Biochemist: The target is a PqqD family protein from Microbacterium sp. BH-3-3-3: MDMNSDHVLYKMAEIGWVRTGDVVYVTLPAQLRPFAVLQLSETGSAIWELVDGRRRISGIVAETARQWGIDEKDVADAVTSFADALVTQNVLGIRPE

The starting binder is a nanobody, numbered sequentially along its chain: QVQLQESGGGLVQSGGSLRLSCAASRNDVRFNEMGWYRQAPGNQRELVASILGREVKIYVDSVKGRFTISRDIAENTVYLQMNSLNPEDTAVYYCKGTRRIRGLDFDYWGKGTQVTVSS

Folding the sequences together gives this model.
């Protein structure tokens, strides 16, 4: 299923994470991946906090743009890149509304 | 056709620092992911750090807190800042870039740069 703005992102249940300051670190279960950690950017960490299993991608874009005062076109690119990266890594899931 | 070129390797004492750079030969070829791998003699090539787009950095646990990956999108270059080096970091370090085209990944590798950490 290709990603679009009406889809909803959710955090996979087995994923651990912690916020330290403005940065989120995500760990993967050892049995699924060798010992590795993901470090999210400040913007990526803000997007992460908006992934609640209820918001559509369009809602994440709108809220991120509002919070950061950034052009919505640039935010959409960042959210799409973020979502694609983390869905590919099995950190986030995606479903239709 | 794009090629990747590493630089910045060398000999350094334990506790020292090095900064690796990897430049693509063309600025008009964008990578979805760029990263660093290393291979010590007798071992398989292993991930060190990778950066997906600009928002997600991946580190193997053994380098977390010591190494920092970054990229310059405009210069199509990826960097690895290596601090607090120890002899176990001795390896050939390879740059990797991945392009995703219509759902398929195409990997590009540099030729590698030697990092040697003396005790």
């Amino acid at each position: 299923m290709d990603m679009n703005s009406d889809h909803v992102l959710y955090k996979m249940a087995e994923i651990g994470w912690v916020r330290t300051g403005d940065v989120v670190y995500v760990t993967l279960p050892a049995q699924l991946r060798p010992f590795a950690v993901l470090q999210l950017s400040e913007t990526g960490s803000a997007i992460w906090e908006l992934v609640d299993g209820r918001r559509r991608i369009s809602g994440i874009v709108a809220e991120t743009a509002r919070q950061w005062g950034i052009d919505e076109k640039d935010v959409a690119d960042a959210v799409t890149s973020f979502a694609d990266a983390l869905v590919t890594q099995n950190v986030l899931g995606i479903r239709p509304e | 056709q794009v090629q990747l070129q590493e630089s910045g390797g060398g000999l350094v004492q334990s506790g020292g620092s090095l900064r690796l750079s990897c430049a693509a030969s063309r600025n008009d070829v964008r990578f979805n992911e760029m990263g660093w791998y290393r291979q010590a003699p007798g071992n398989q090539r292993e991930l060190v750090a990778s950066i997906l787009g600009r928002e997600v950095k991946i580190y193997v646990d053994s380098v977390k807190g010591r190494f920092t990956i970054s990229r310059d999108i405009a210069e199509n270059t990826v960097y690895l800042q290596m601090n607090s080096l120890n002899p176990e970091d001795t390896a050939v370090y390879y740059c990797k870039g991945t392009r995703r085209i219509r759902g398929l990944d195409f990997d590009y590798w540099g030729k590698g740069t030697q990092v040697t950490v003396s005790s």

How does it sit?

Structural biologist: The prediction finds no reliable placement for it. All structures and binding outcomes here are computed, and nothing was measured. Each round alters the best binder so far, the parent sequence, and is compared with it.

Biochemist: What does aspartate in place of Glu55, in the binder's CDR2 loop, do?

Structural biologist: Glu55 has no dependable contacts yet. The change ranks worse and is dropped. The shorter acid leaves the binder unplaced, so contacts offer no explanation.

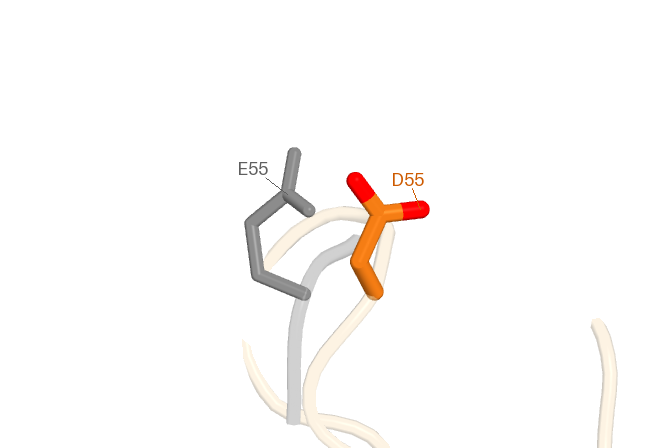
Aspartate in place of Glu55, with the old binder laid onto the new pose, the old side chain gray, the new one orange, and no target residue (blue in the close-ups) near enough to draw. Throughout, dashed lines are the polar contacts of just the one model drawn; the text counts only contacts that most of the models share.

Biochemist: And phenylalanine in place of Glu55, isoleucine in place of Val56 and leucine in place of Lys57?

Structural biologist: None of these CDR2 residues has a known partner. The set comes out behind in the prediction. The greasier loop still finds no settled position.

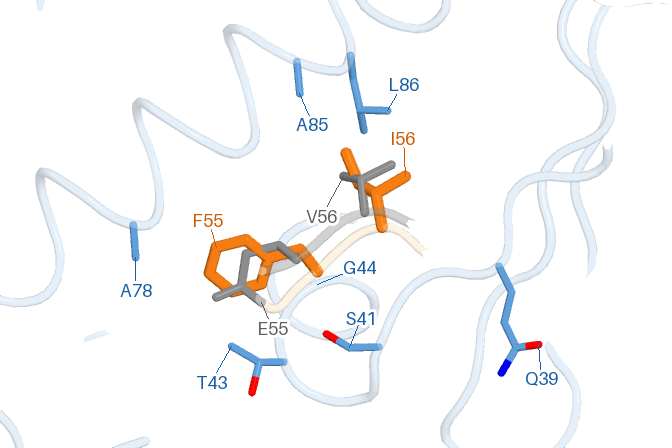
Phenylalanine in place of Glu55 and isoleucine in place of Val56, near target Gln39, Ser41 and Leu86.

Biochemist: What about phenylalanine in place of Val29, leucine in place of Ile58 and arginine in place of Leu104?

Structural biologist: Those lie in CDR1, CDR2 and CDR3, respectively, again without established contacts. Predicted binding is far stronger, and all three enter the parent sequence. The binder now docks, with CDR2 hydrogen-bonded along a target strand and Leu58 against target Arg33, Ala36 and Leu38. Phe29 and Arg104 make no lasting contact. Leucine plausibly suits that largely nonpolar patch, but the credit belongs to the set.

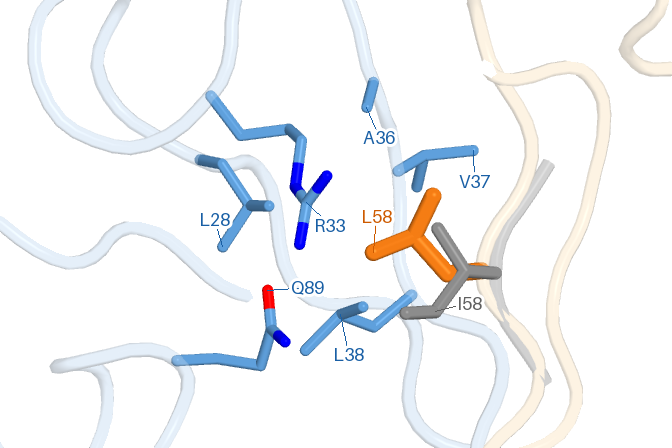
Leucine in place of Ile58, near target Arg33, Ala36 and Leu38.

Biochemist: Suppose we have leucine in place of Lys57 and glutamate in place of Leu58.

Structural biologist: Lys57 makes a backbone hydrogen bond with target Gln39, and Leu58 covers that patch. The pair is computed to be highly unfavorable, and the docking is lost. Burying a charge at 58 could be costly, though the two changes cannot be separated.

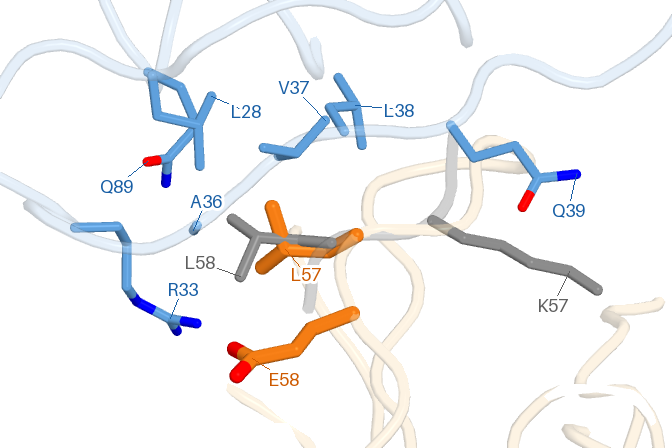
Leucine in place of Lys57 and glutamate in place of Leu58, near target Arg33, Leu38 and Gln39.

Biochemist: And arginine in place of Leu58, alone?

Structural biologist: It replaces the leucine resting on target Arg33, Ala36 and Leu38, and ranks far worse. No reliable pose remains. The patch probably prefers hydrocarbon to either charge, and Arg33 may also repel another arginine.

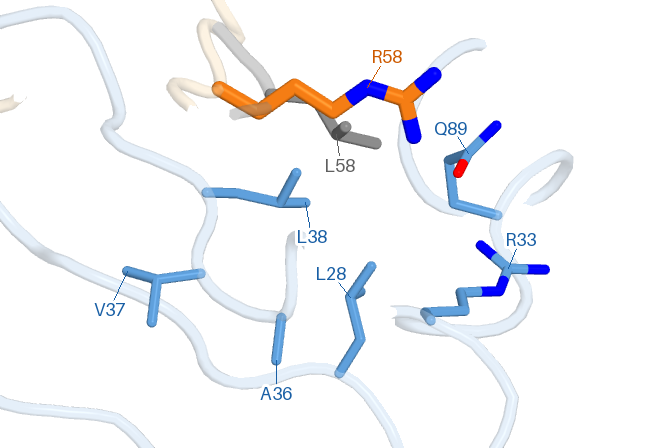
Arginine in place of Leu58, near target Arg33, Ala36 and Leu38.

Biochemist: How about aspartate in place of Glu33 and isoleucine in place of Leu58?

Structural biologist: The binder's Glu33, in CDR1, grazes target Thr88, while Leu58 has the same three partners. Predicted binding is weaker. Asp33 has no persistent contact, and Ile58 touches target Leu38 and Gln89, leaving Arg33 and Ala36. Branching nearer the backbone may fit less well, although Asp33 could contribute. The pose survives, so docking does not strictly require leucine.

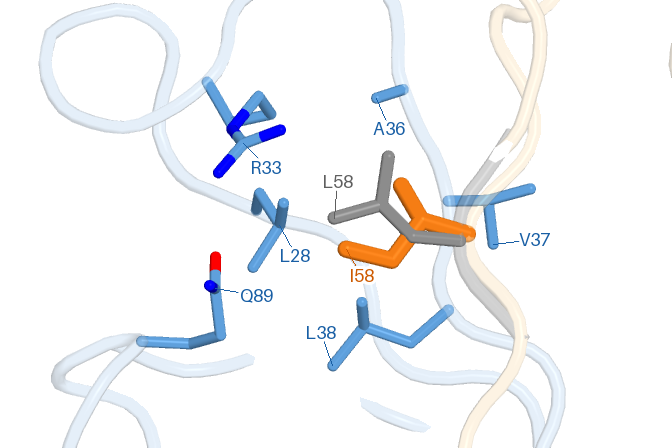
Isoleucine in place of Leu58, near target Arg33, Ala36, Leu38 and Gln89.

Biochemist: What happens with isoleucine in place of Arg54?

Structural biologist: This CDR2 arginine only brushes target Ser81. The change is predicted to be very harmful, and the binder loses its placement. So light a contact doesn't explain that. Attraction to nearby target Asp77, or an effect on loop shape, might.

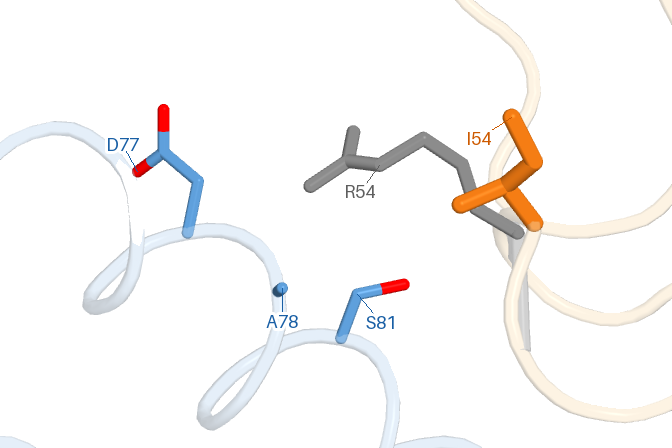
Isoleucine in place of Arg54, near target Asp77, Ala78 and Ser81.

Biochemist: And glutamate in place of Leu52?

Structural biologist: Leu52, in CDR2, lies against Ala85 and Gln89 on a target helix. The variant comes out far behind in the prediction, with no dependable pose. A carboxylate likely pays to shed water there, and target Asp84 may repel it.

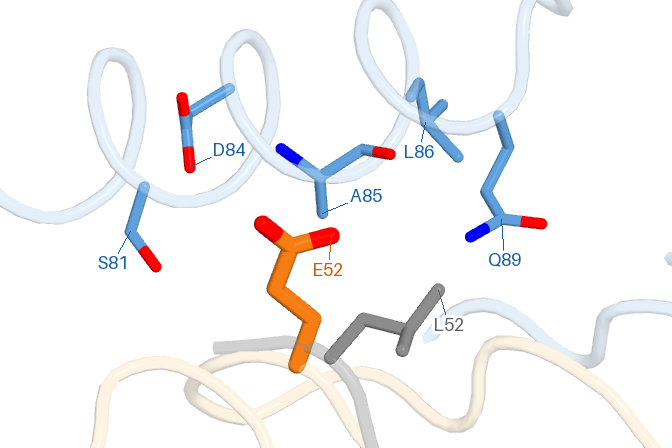
Glutamate in place of Leu52, with the variant laid onto the earlier design's pose, near target Asp84, Ala85 and Gln89.

Biochemist: Take valine in place of Lys57, valine in place of Leu58 and leucine in place of Tyr59.

Structural biologist: Lys57 and Tyr59 bond through their backbones to target Gln39 and Val37, flanking Leu58 on its patch. The combination ranks worse. Both bonds persist, but Val58 reaches only target Leu38, and the binder's framework Lys64 loses touch with target Val37. Thinner packing may be the cost, though no one change is isolated.

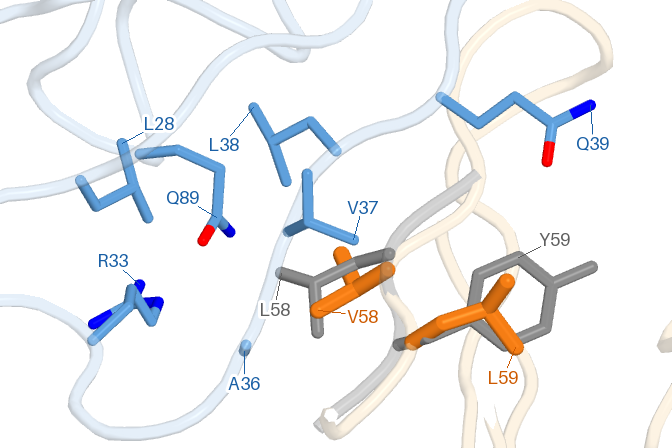
Valine in place of Leu58 and leucine in place of Tyr59, near target Val37, Leu38 and Gln39.

Biochemist: What of glycine in place of Arg54, tyrosine in place of Glu55 and glutamate in place of Arg100?

Structural biologist: Arg54 skims target Ser81. Glu55 hydrogen-bonds to target Ser41, including backbone to backbone, and leans on Phe82. Arg100, in CDR3, forms a salt bridge with target Asp84 and touches Thr88. Predicted binding is much weaker, and the pose dissolves. Putting an acid opposite Asp84 is one suspect, but either CDR2 change could suffice.

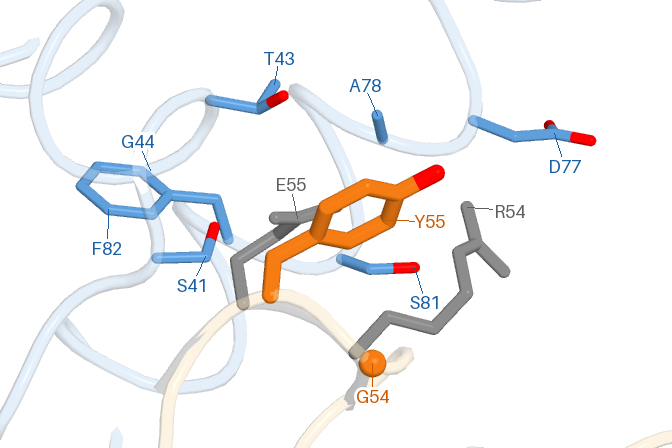
Glycine in place of Arg54 and tyrosine in place of Glu55, near target Ser41, Ser81 and Phe82.

Biochemist: And alanine in place of Arg54, valine in place of Ile101 and leucine in place of Arg104?

Structural biologist: Arg54 has its light touch on target Ser81, and neither CDR3 residue holds a contact. Together the changes are computed to be strongly unfavorable, leaving the binder unplaced. Every replacement of Arg54 has ended this way, though the CDR3 changes may share responsibility here.

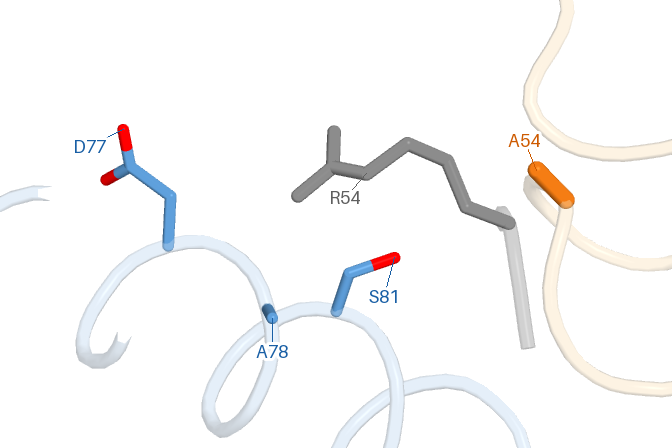
Alanine in place of Arg54, near target Asp77, Ala78 and Ser81.

Biochemist: What does aspartate in place of Glu55 do in this parent sequence?

Structural biologist: Glu55 now bonds to target Ser41 and contacts Phe82. The change ranks better and is kept. Asp55 preserves both hydrogen bonds to Ser41 while letting go of Phe82. A shorter side chain may hold that arrangement with less lost flexibility. The same change ranked worse in the unplaced binder, so any benefit seems to depend on docking.

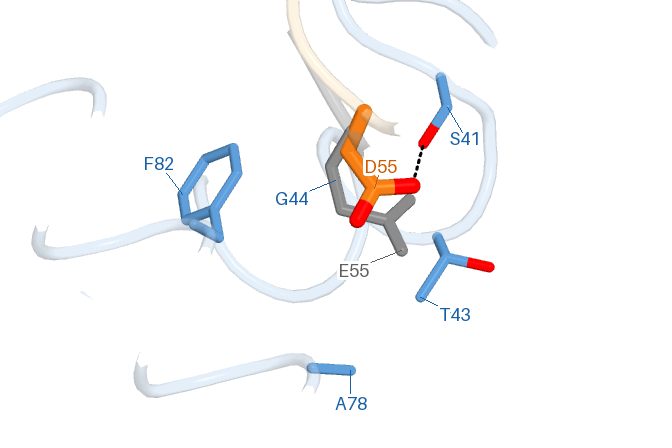
Aspartate in place of Glu55, near target Ser41, Gly44 and Phe82.

Biochemist: And glutamine in place of Lys57?

Structural biologist: Lys57 contributes its backbone bond to target Gln39. The change is predicted to be harmless but brings no gain, so lysine stays. Gln57 makes the same bond, suggesting the backbone matters more than the charge.

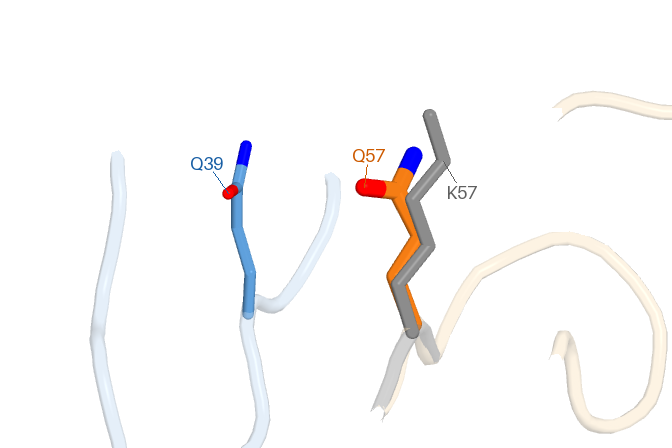
Glutamine in place of Lys57, near target Gln39.

Biochemist: How does isoleucine in place of Val56 fare?

Structural biologist: Val56 nestles among target Leu38, Leu40, Phe82 and Leu86, between strand and helix. The variant ranks about level, and valine remains. Ile56 meets the same residues, so this hydrophobic pocket apparently accepts an extra methylene without rewarding it.

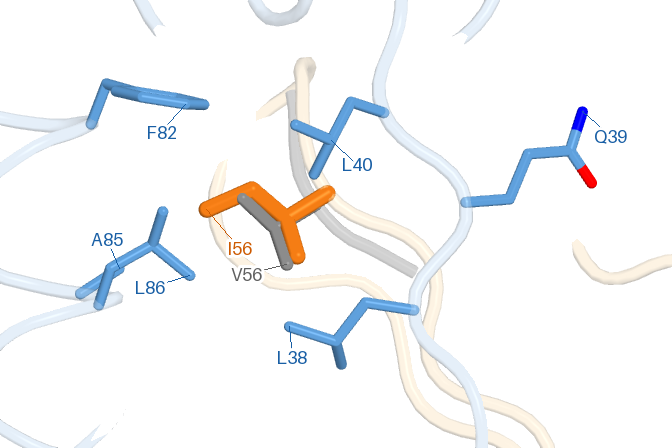
Isoleucine in place of Val56, near target Leu38, Leu40, Phe82 and Leu86.

Biochemist: What about serine in place of Gly53?

Structural biologist: This CDR2 glycine has no regular partner. Serine comes out ahead in the prediction and joins the parent sequence. It lightly touches target Ser81, Phe82 and Ala85, while the binder's Asp55 gains contact with target Gly44. It may begin to fill a gap beside the helix, or steady the loop.

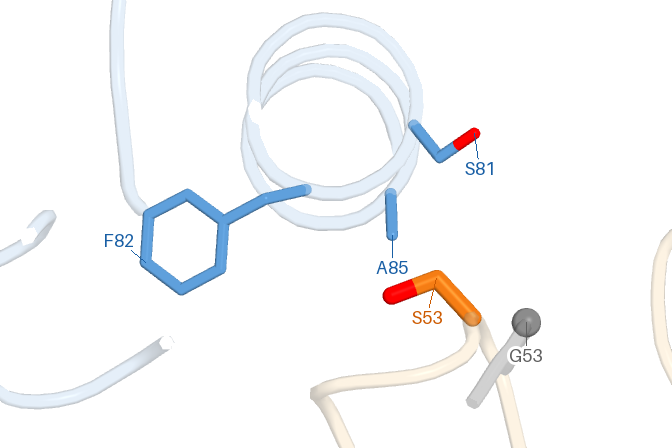
Serine in place of Gly53, near target Ser81, Phe82 and Ala85.

Biochemist: Consider tyrosine in place of Asp55 and lysine in place of Tyr59.

Structural biologist: Asp55 bonds to target Ser41 and touches Gly44; Tyr59 pairs with target Val37 and rests on Gln39. Predicted binding is far weaker. Tyr55 spreads over target Thr43, Ala78, Ser81 and Phe82 but keeps only the backbone bond to Ser41. Lys59 retains its contacts and adds a hydrogen bond to Gln39. Elsewhere, binder Leu58 loses target Leu28, and binder Lys64 loses target Tyr25 and Val37. The new contacts apparently cannot repay those losses, whichever change causes them.

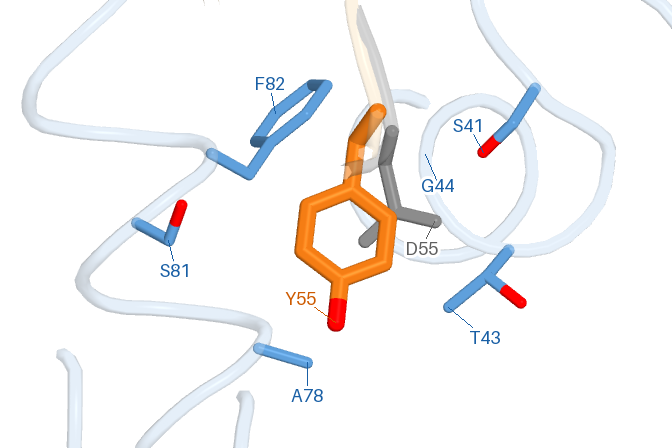
Tyrosine in place of Asp55, near target Ser41, Thr43, Ala78 and Phe82.

Biochemist: And glutamine in place of Ser53 with phenylalanine in place of Tyr59?

Structural biologist: Ser53 just reaches target Ser81, Phe82 and Ala85, and Tyr59 lies along target Val37 and Gln39. The pair is computed to be favorable, and both are carried forward. Gln53 packs against those helix residues and hydrogen-bonds to Ser81, while Phe59 keeps tyrosine's contacts. Binder Asp55 trades target Gly44 for Phe82, and binder Val56 and Leu58 lose target Leu38 and Leu28, respectively. Glutamine's reach is a plausible reason, but neither change appears alone.

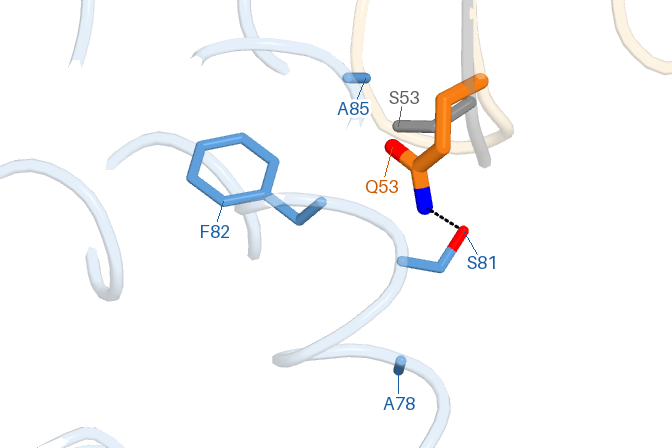
Glutamine in place of Ser53, near target Ser81, Phe82 and Ala85.

Biochemist: What about tyrosine in place of Asp55 and tyrosine in place of Val56?

Structural biologist: Asp55 holds target Ser41 and touches Phe82, and Val56 sits against target Leu40, Phe82 and Leu86. The variant ranks far worse and has no trustworthy pose. The rings probably crowd the pocket and sacrifice a hydrogen bond to Ser41, though their separate effects are unknown.

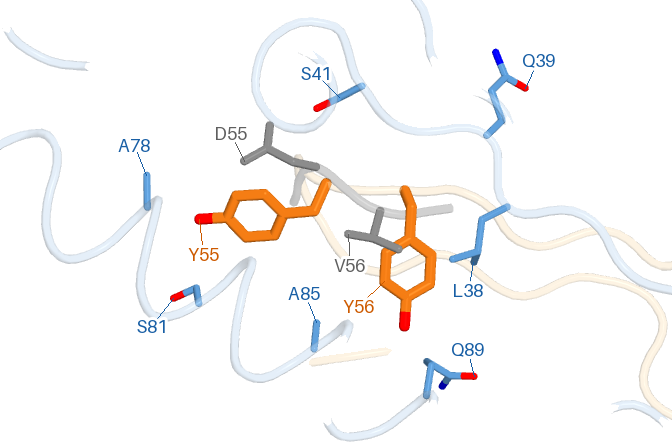
Tyrosine in place of both Asp55 and Val56, near target Leu38, Ser41 and Ala85.

Biochemist: Which design is best overall?

Structural biologist: The parent sequence carrying Phe29, Gln53, Asp55, Leu58, Phe59 and Arg104 ranks far better than the start, with a confidently predicted interface: QVQLQESGGGLVQSGGSLRLSCAASRNDFRFNEMGWYRQAPGNQRELVASILQRDVKLFVDSVKGRFTISRDIAENTVYLQMNSLNPEDTAVYYCKGTRRIRGRDFDYWGKGTQVTVSS

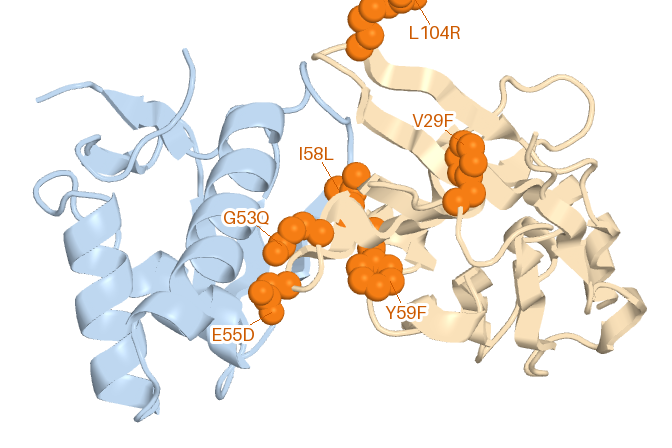
The whole final complex, with the target pale blue, the binder pale orange and side chains that differ from the start as orange spheres.

Biochemist: So what does this target want from a binder?

Structural biologist: The predictions favor a CDR2 that pairs with the target's strand, with backbone bonds from binder positions 55, 57 and 59 to target Ser41, Gln39 and Val37. The framework extends this, with Asp61 bonding to target Phe35 and Lys64 resting on Val37.

For binder side chains, they favor leucine at 52 against target Gln89, glutamine at 53 reaching Ser81, a short acid at 55 for Ser41, valine or isoleucine in the pocket at 56, and leucine at 58 against Arg33 and Leu38. Position 57 accepts lysine or glutamine, and the better designs keep an aromatic ring at 59 and arginine at 54.

They disfavor an acid at 52, charge at 58 and replacing Arg54. On evidence from combined changes only, they also disfavor bulky rings at 55 and 56, valine or isoleucine at 58, and reversing the charge of Arg100.